The target is a stress-response A/B barrel domain-containing protein from Naegleria.

Target sequence: MSKKVDHVVFFKLREVSEEKEKELMEELNALPSKIEGVQTLTFGRNITPERAKGYNYALRATFDSREIIQKYAIHPDHVKVATKLKELFEAPPICLDWEY

Starting nanobody, numbered sequentially rather than by an antibody scheme: EVQLVESGGGLVQAGDSLRLSCTASGRTELYFAMAWFRQAPGKEREFVSVITVSGRYTDYADSVRGRFSISADSAKNTVYLQMNSLKPEDTAVYYCAVPPWWDFDVRSADNPGHHWGQGTQVTVSS

Predicted structure:
């Protein structure tokens, strides 16, 4: 039985309109239904900025196994929304993956 | 797949300036940054500078900070490295690189997923 993976990404993003933010969240929330092996995904604005060093958004996803990490990363539906996100990067994101 | 083409290398004297360029083609949607590395004879490949495709983040190795400037022309998928106040210690083969988009450690030369250009020689004589 393969261990599951938690996938966490911290972003420094340029500020966008509430409408654009909603669109990004809707696209990201749809990914579990489009990508086999992605069980859950949440993407949200940080509410505790005092220790965040300017990181203002985070994403957390759960994958069925470590093989899903790369499958998710290169999947066309993920790349489509990630292409929008990368235009907003104020710094390289920080990404952690761990098994449980 | 991404193809990277560097140009602009040459032989110059200490104190001179030189401008390198790197043009990417192919699957450029898979990358968020482009970087310059260099390798001097007998030394390990080392980080020089990076710029994100957004243009909003740049970084430099301490040895070149204040002398080198990185910029991008996103319409042409091209990154430029302006090298001012060149020193003999800057002599190296300069490589353009793109990290795999899932790997956010843009400063490491050891990442096996980096795609590399063929390199361009810069020689700074005293």
């Amino acid at each position: 039985m393969s261990k599951k993976v938690d996938h966490v990404v911290f972003f420094k993003l340029r500020e966008v309109s509430e409408e654009k933010e909603k669109e990004l969240m809707e696209e990201l929330n749809a990914l579990p239904s489009k990508i086999e092996g992605v069980q859950t995904l949440t993407f949200g604005r940080n509410i505790t900025p005092e220790r965040a060093k300017g990181y203002n958004y985070a994403l957390r996803a759960t994958f069925d196994s470590r093989e899903i990490i790369q499958k998710y990363a290169i999947h066309p539906d993920h790349v489509k929304v990630a292409t929008k996100l990368k235009e907003l990067f104020e710094a390289p994101p920080i990404c952690l993956d761990w098994e449980y | 797949e991404v193809q990277l083409v560097e140009s602009g290398g040459g032989l110059v004297q200490a104190g001179d300036s030189l401008r390198l360029s790197c043009t990417a083609s192919g699957r450029t949607e898979l990358y968020f940054a482009m970087a310059w590395f260099r390798q001097a004879p007998g030394k390990e490949r080392e980080f020089v500078s990076v710029i994100t495709v957004s243009g909003r983040y740049t970084d430099y190795a301490d040895s070149v900070r204040g002398r080198f400037s990185i910029s991008a022309d996103s319409a042409k998928n091209t990154v430029y490295l302006q090298m001012n106040s060149l020193k003999p210690e800057d002599t190296a083969v300069y490589y353009c690189a793109v990290p795999p988009w899932w790997d956010f450690d843009v400063r490491s030369a050891d990442n096996p997923g980096h795609h590399w250009g063929q390199g361009t020689q810069v020689t700074v004589s005293s």

All structures and binding outcomes here are computed predictions, with no experiment behind them.

The first mutant carries F32I. In CDR1 of the nanobody, Phe32 rests against the target's Lys86, in a helix, and against Phe89 and Pro92 in the loop that follows. Predicted binding after F32I is sharply reduced, and the model cannot place the nanobody reliably. Isoleucine is hydrophobic too, but it is shorter and branched, and probably cannot cover three residues as a flat ring does. The starting design remains the incumbent, the best so far and the parent of the next mutant.

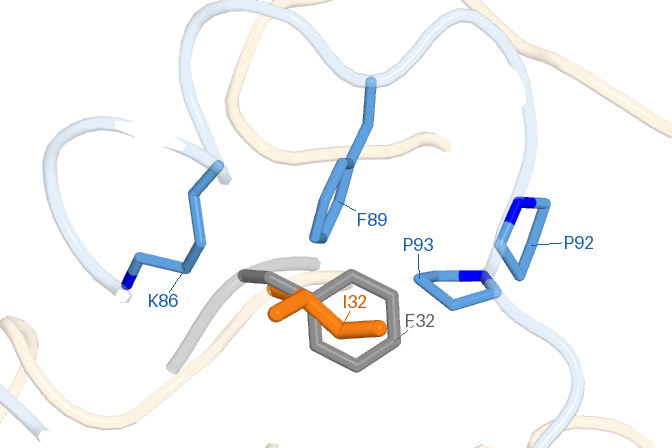
F32I near the target's Lys86, Phe89, Pro92 and Pro93, with the old side chain in gray, the new one in orange and target residues in blue. The close-ups each come from a single predicted structure, whose polar contacts are dashed; the description keeps to bonds found in a majority of the models.

The next mutant combines Y31F, R56I and V106I. The backbone of Tyr31 in CDR1 hydrogen-bonds to the target's Lys86. Arg56 in CDR2 forms a salt bridge with the target's Glu90 and touches the like-charged Arg14, while Val106 in CDR3 meets Pro92. With these substitutions, predicted binding weakens greatly, and no dependable complex emerges. Losing the salt bridge is a plausible cause, but the three effects cannot be separated.

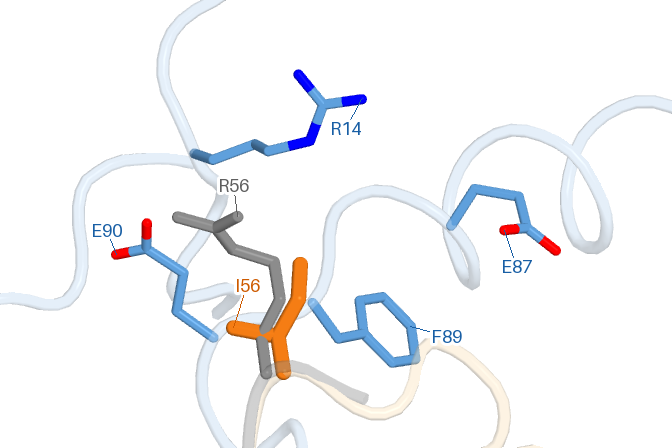
R56I near the target's Arg14, Glu87, Phe89 and Glu90.

F32Q replaces the ring lying on the target's Lys86, Phe89 and Pro92 with a flexible amide. Predicted binding deteriorates badly, and the nanobody's placement becomes uncertain. Since neither an aliphatic nor a polar replacement serves, the position appears to need the aromatic shape itself.

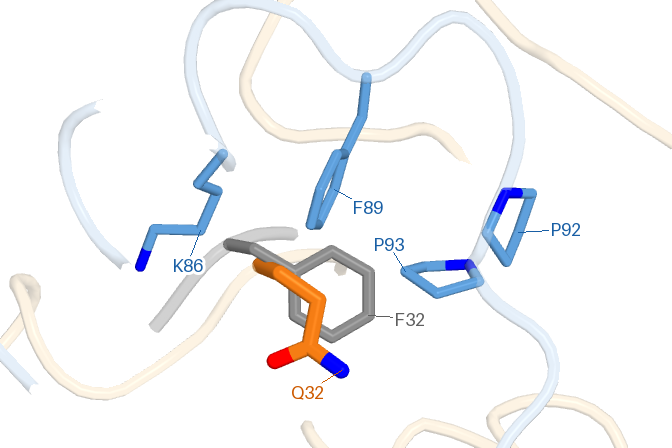
F32Q near the target's Lys86, Phe89, Pro92 and Pro93.

Y57I alters a CDR2 tyrosine that lies along Glu90, Ala91 and Pro92 of the target loop. Versus the incumbent, this mutant is predicted to bind far worse, with no trustworthy binding geometry. Aromatic rings stack well on proline, and isoleucine presumably offers too little flat surface.

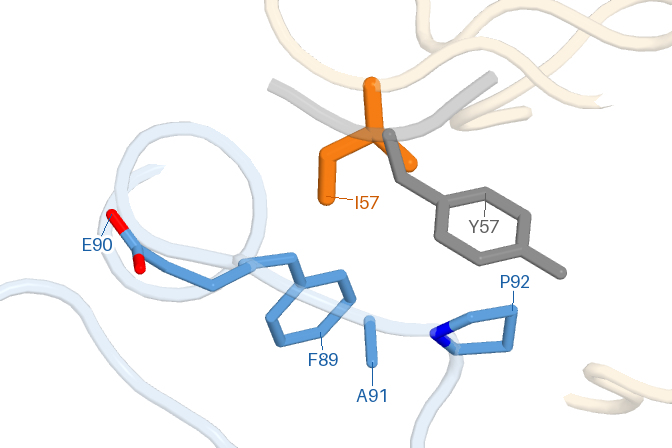
Y57I near the target's Phe89, Glu90, Ala91 and Pro92.

N111S shortens a CDR3 residue that has no lasting contact with the target. Predicted binding afterward is essentially unchanged. Ser111 also stays clear of the target, and although the backbone of the nanobody's Thr28 gains a hydrogen bond to the target's Lys86, no advantage follows. The substitution is not kept.

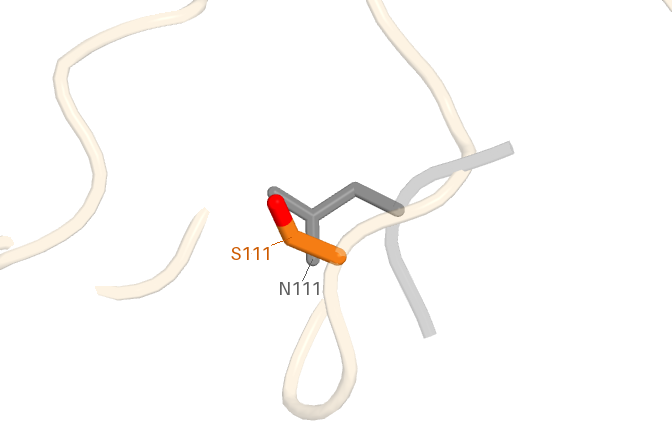
N111S, with no target residue close enough to be drawn.

S54N changes a CDR2 serine that touches the target's Glu87 and hydrogen-bonds to the backbone of Phe89. With S54N, predicted binding improves. Asn54 bonds to the target backbone at Lys86, Glu87 and Phe89, while the nanobody's Arg56 stops pressing against the target's Arg14. The end of a helix exposes backbone groups that lack partners, and the longer amide probably satisfies more of them than a hydroxyl can. This mutant becomes the incumbent.

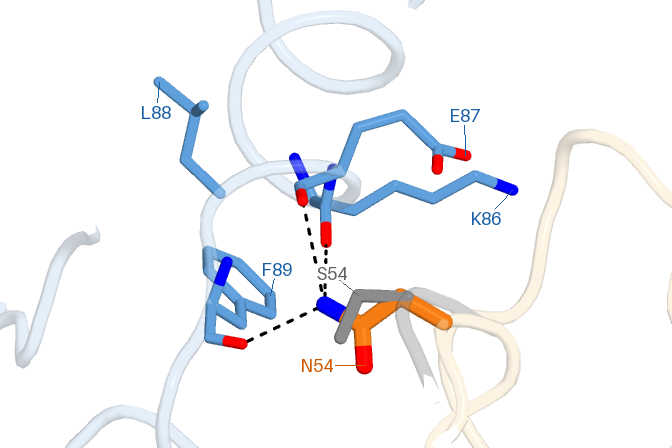
S54N near the target's Lys86, Glu87, Leu88 and Phe89.

Y57M puts a flexible chain in place of the tyrosine, which in the incumbent touches the target's Ala91 and Pro92. Predicted binding falls steeply, and the model finds no convincing arrangement of the pair. Methionine has more reach than isoleucine yet fares poorly too, which suggests that a ring matters more here than hydrophobicity alone.

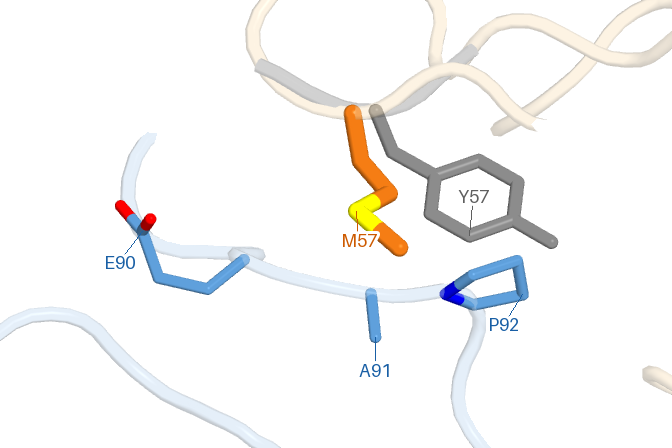
Y57M near the target's Glu90, Ala91 and Pro92.

G113D adds a negative charge at a CDR3 glycine that makes no regular contact with the target. Versus the incumbent, the mutant is predicted to bind about equally well. Asp113 finds no partner on the target either, which likely explains the indifference, and glycine is retained.

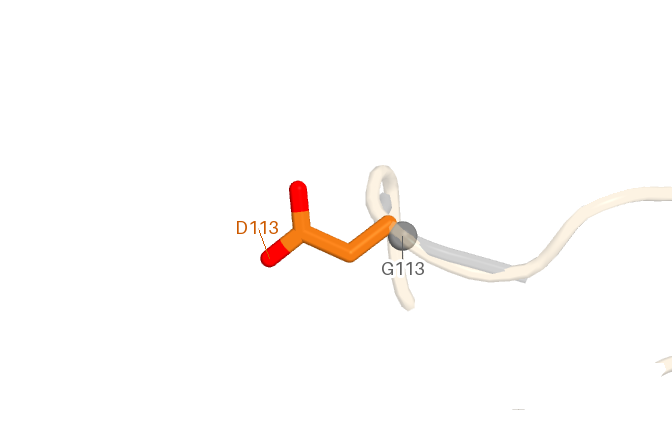
G113D, with no target residue close enough to be drawn.

T52L, Y57W and P99I come together in the next mutant. Thr52 in CDR2 and Pro99 in CDR3 have no stable target contacts, whereas Tyr57 lies on the target's Ala91 and Pro92. Predicted binding after these substitutions is improved. Leu52 nestles against the target's Phe89, Ala91 and Pro92, Trp57 spans Glu90 through Pro92, and Ile99 remains out of contact.

The neighbors adjust as well. The nanobody's Trp101 gains contact with the target's Phe89, and Val106 with Pro92. In exchange, Phe32 leaves the target's Pro92, and hydrogen bonds are lost from Glu29 to the target's Lys86 and from Asn54 to its Glu87. Fuller nonpolar coverage of the loop may outweigh these losses, though no single substitution can be credited. All three pass into the new incumbent.

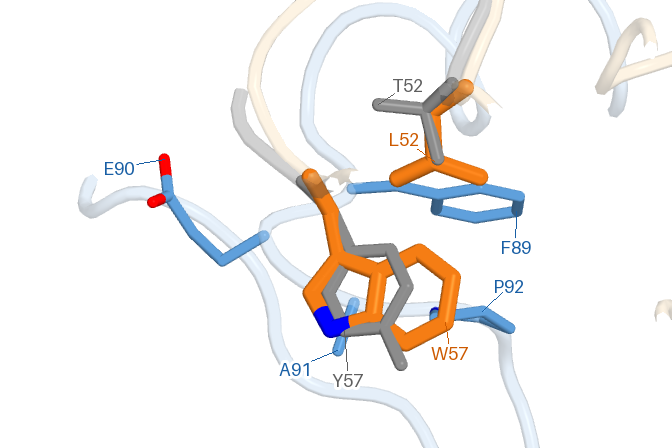
Y57W and T52L near the target's Phe89, Glu90, Ala91 and Pro92.

V53I adds one carbon to a CDR2 valine that leans on the target's Lys86. With V53I, predicted binding holds steady. Ile53 does not maintain the contact, so that contact probably contributes little. Valine stays.

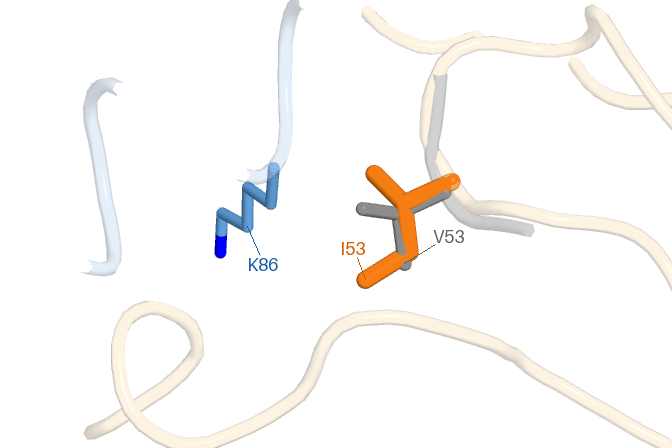
V53I near the target's Lys86.

Another mutant joins L30G, N54G and R56H. Leu30 in CDR1 only grazes the target's Val79, Asn54 bonds to the target backbone at Lys86 and Phe89, and Arg56 pairs with the target's Glu90. Predicted binding deteriorates severely. Gly30 just brushes the target's Lys86, and neither Gly54 nor His56 keeps a stable contact. The nanobody's Leu52 also parts from the target's Phe89, and Trp102 from Ile74. Glycine has no side chain for hydrogen bonding, and histidine is shorter than arginine and mostly uncharged. The loss of both polar anchors may therefore explain the result, although their shares are unknown.

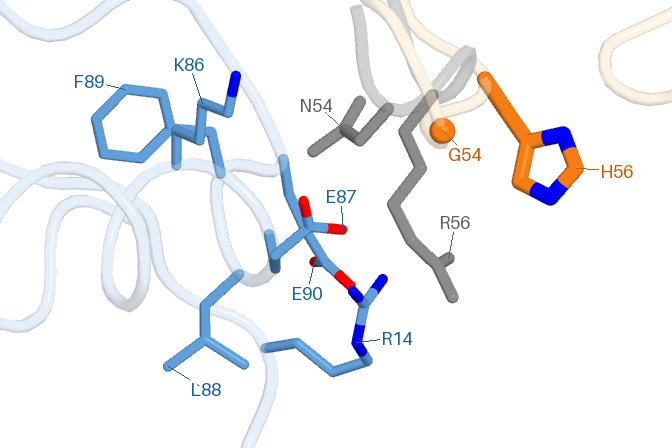
R56H and N54G near the target's Arg14, Lys86, Glu87, Phe89 and Glu90.

L52S puts a small polar residue where leucine meets the target's Phe89, Ala91 and Pro92. Versus the incumbent, the mutant is predicted to bind much worse. Ser52 loses all three contacts. The nanobody's Asn54 picks up packing and a hydrogen bond with the target's Glu87, and Arg56 settles against Glu90, but these gains apparently cannot pay for uncovering the nonpolar patch.

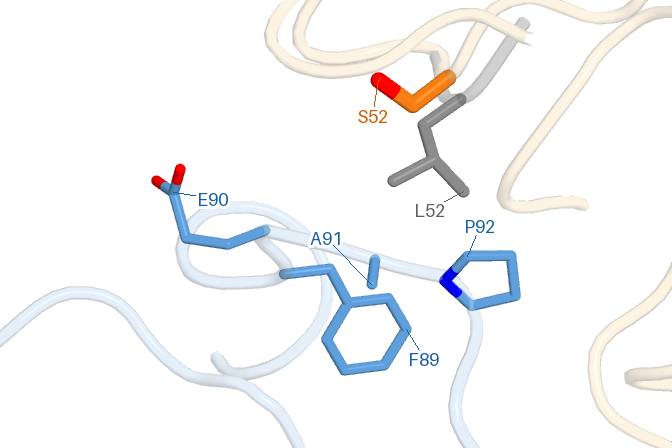
L52S near the target's Phe89, Glu90, Ala91 and Pro92.

L52N exchanges the same leucine, with its three loop contacts, for an amide of similar size. Predicted binding after L52N is greatly reduced. Asn52 only skims the target's Phe89, and the nanobody's Asn54 loses its hydrogen bond to that residue's backbone. Taken with the serine result, this suggests that position 52 needs nonpolar character as well as bulk.

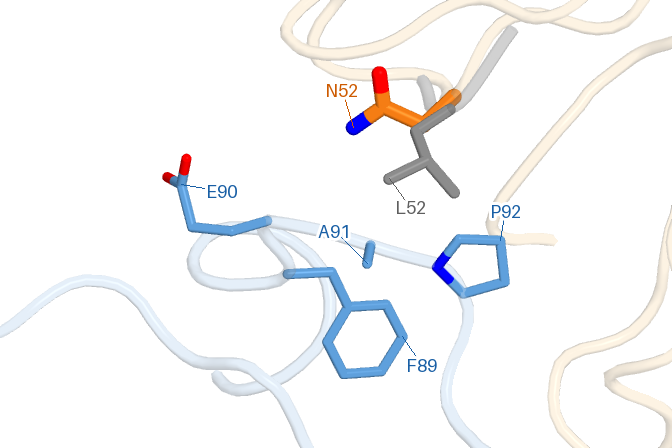
L52N near the target's Phe89, Glu90, Ala91 and Pro92.

V53E introduces a negative charge where valine touches the target's Lys86. With V53E, predicted binding stays about level. Glu53 does form a salt bridge with the lysine, but such a pair may barely repay the cost of displacing water from both charges. The position seems tolerant, and valine is again retained.

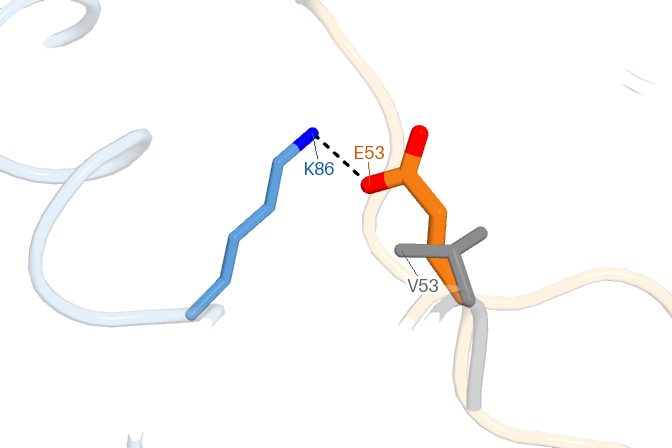
V53E near the target's Lys86.

W101F shrinks a CDR3 aromatic residue that contacts the target's Ala82, Lys86 and Phe89. Predicted binding improves over the incumbent. Phe101 keeps the helix contacts at Ala82 and Lys86 and gives up Phe89, while the nanobody's Phe32 regains the target's Pro92. The smaller ring may let nearby side chains settle more comfortably, though the contacts alone do not establish this. The mutant becomes the incumbent.

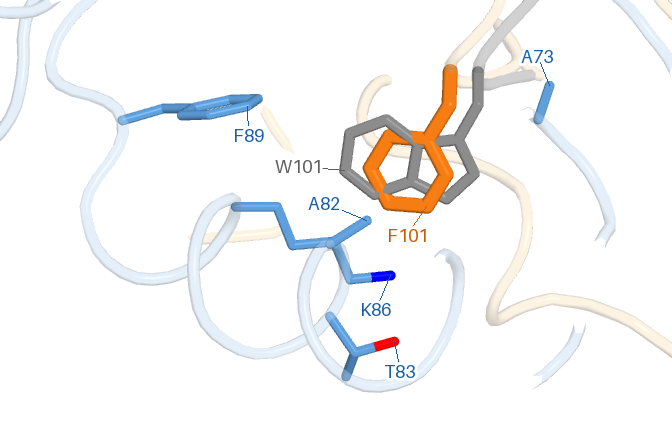
W101F near the target's Ala73, Ala82, Thr83, Lys86 and Phe89.

L30V, N54R and W57K are then made together. Leu30 now rests on the target's Val79, Asn54 bonds to the target backbone at Lys86 and Phe89, and Trp57 covers the target's Glu90 through Pro92. Versus the incumbent, this mutant is predicted to bind far worse, and it cannot be positioned with confidence. Removing the ring at 57 fits the earlier losses there, but arginine could also disrupt the backbone bonds, and an effect of Val30 cannot be excluded.

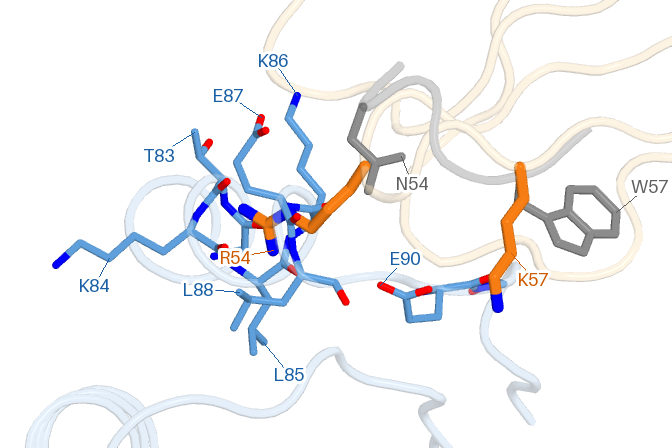
N54R and W57K, laid onto the earlier design's pose, near the target's Lys86, Glu87, Glu90 and Ala91.

The best design overall carries T52L, S54N, Y57W, P99I and W101F. It is predicted to bind far better than the starting nanobody, with a confidently modelled interface.

Final sequence: EVQLVESGGGLVQAGDSLRLSCTASGRTELYFAMAWFRQAPGKEREFVSVILVNGRWTDYADSVRGRFSISADSAKNTVYLQMNSLKPEDTAVYYCAVIPFWDFDVRSADNPGHHWGQGTQVTVSS

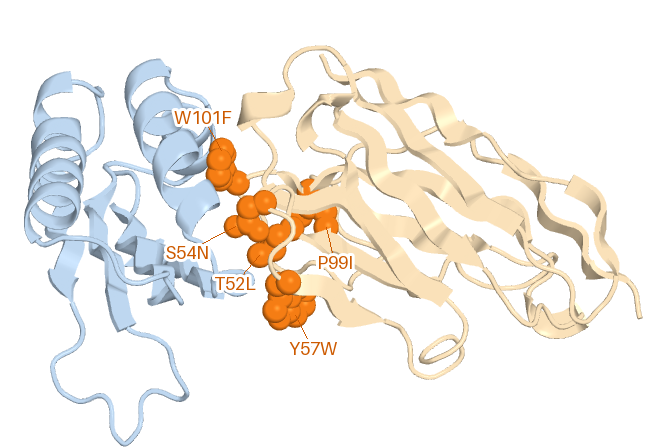
The final complex, with the target in pale blue, the nanobody in pale orange and side chains that differ from the start as orange spheres.

The predictions favor a binder that covers the target from Lys86 to Pro92 with well-fitted nonpolar side chains. On the nanobody, this means phenylalanine at 32, a bulky hydrophobic residue such as leucine at 52, and a broad aromatic ring at 57. Asparagine at 54 suits the exposed target backbone. Arginine at 56 supplies a salt bridge to the target's Glu90, though it is never changed alone.

In CDR3, phenylalanine is preferred to tryptophan at 101, against the target's Ala82 and Lys86. Trp102 meets the target's Gln70, Ala73 and Ile74, Phe104 meets Pro93 and Cys95, and Val106 meets Pro92, but their individual importance is untested. The substitutions tried at nanobody positions 53, 111 and 113 make little predicted difference. The predictions argue against removing the rings at 32 or 57, making 52 polar, or giving up the polar anchors at 54 and 56 together.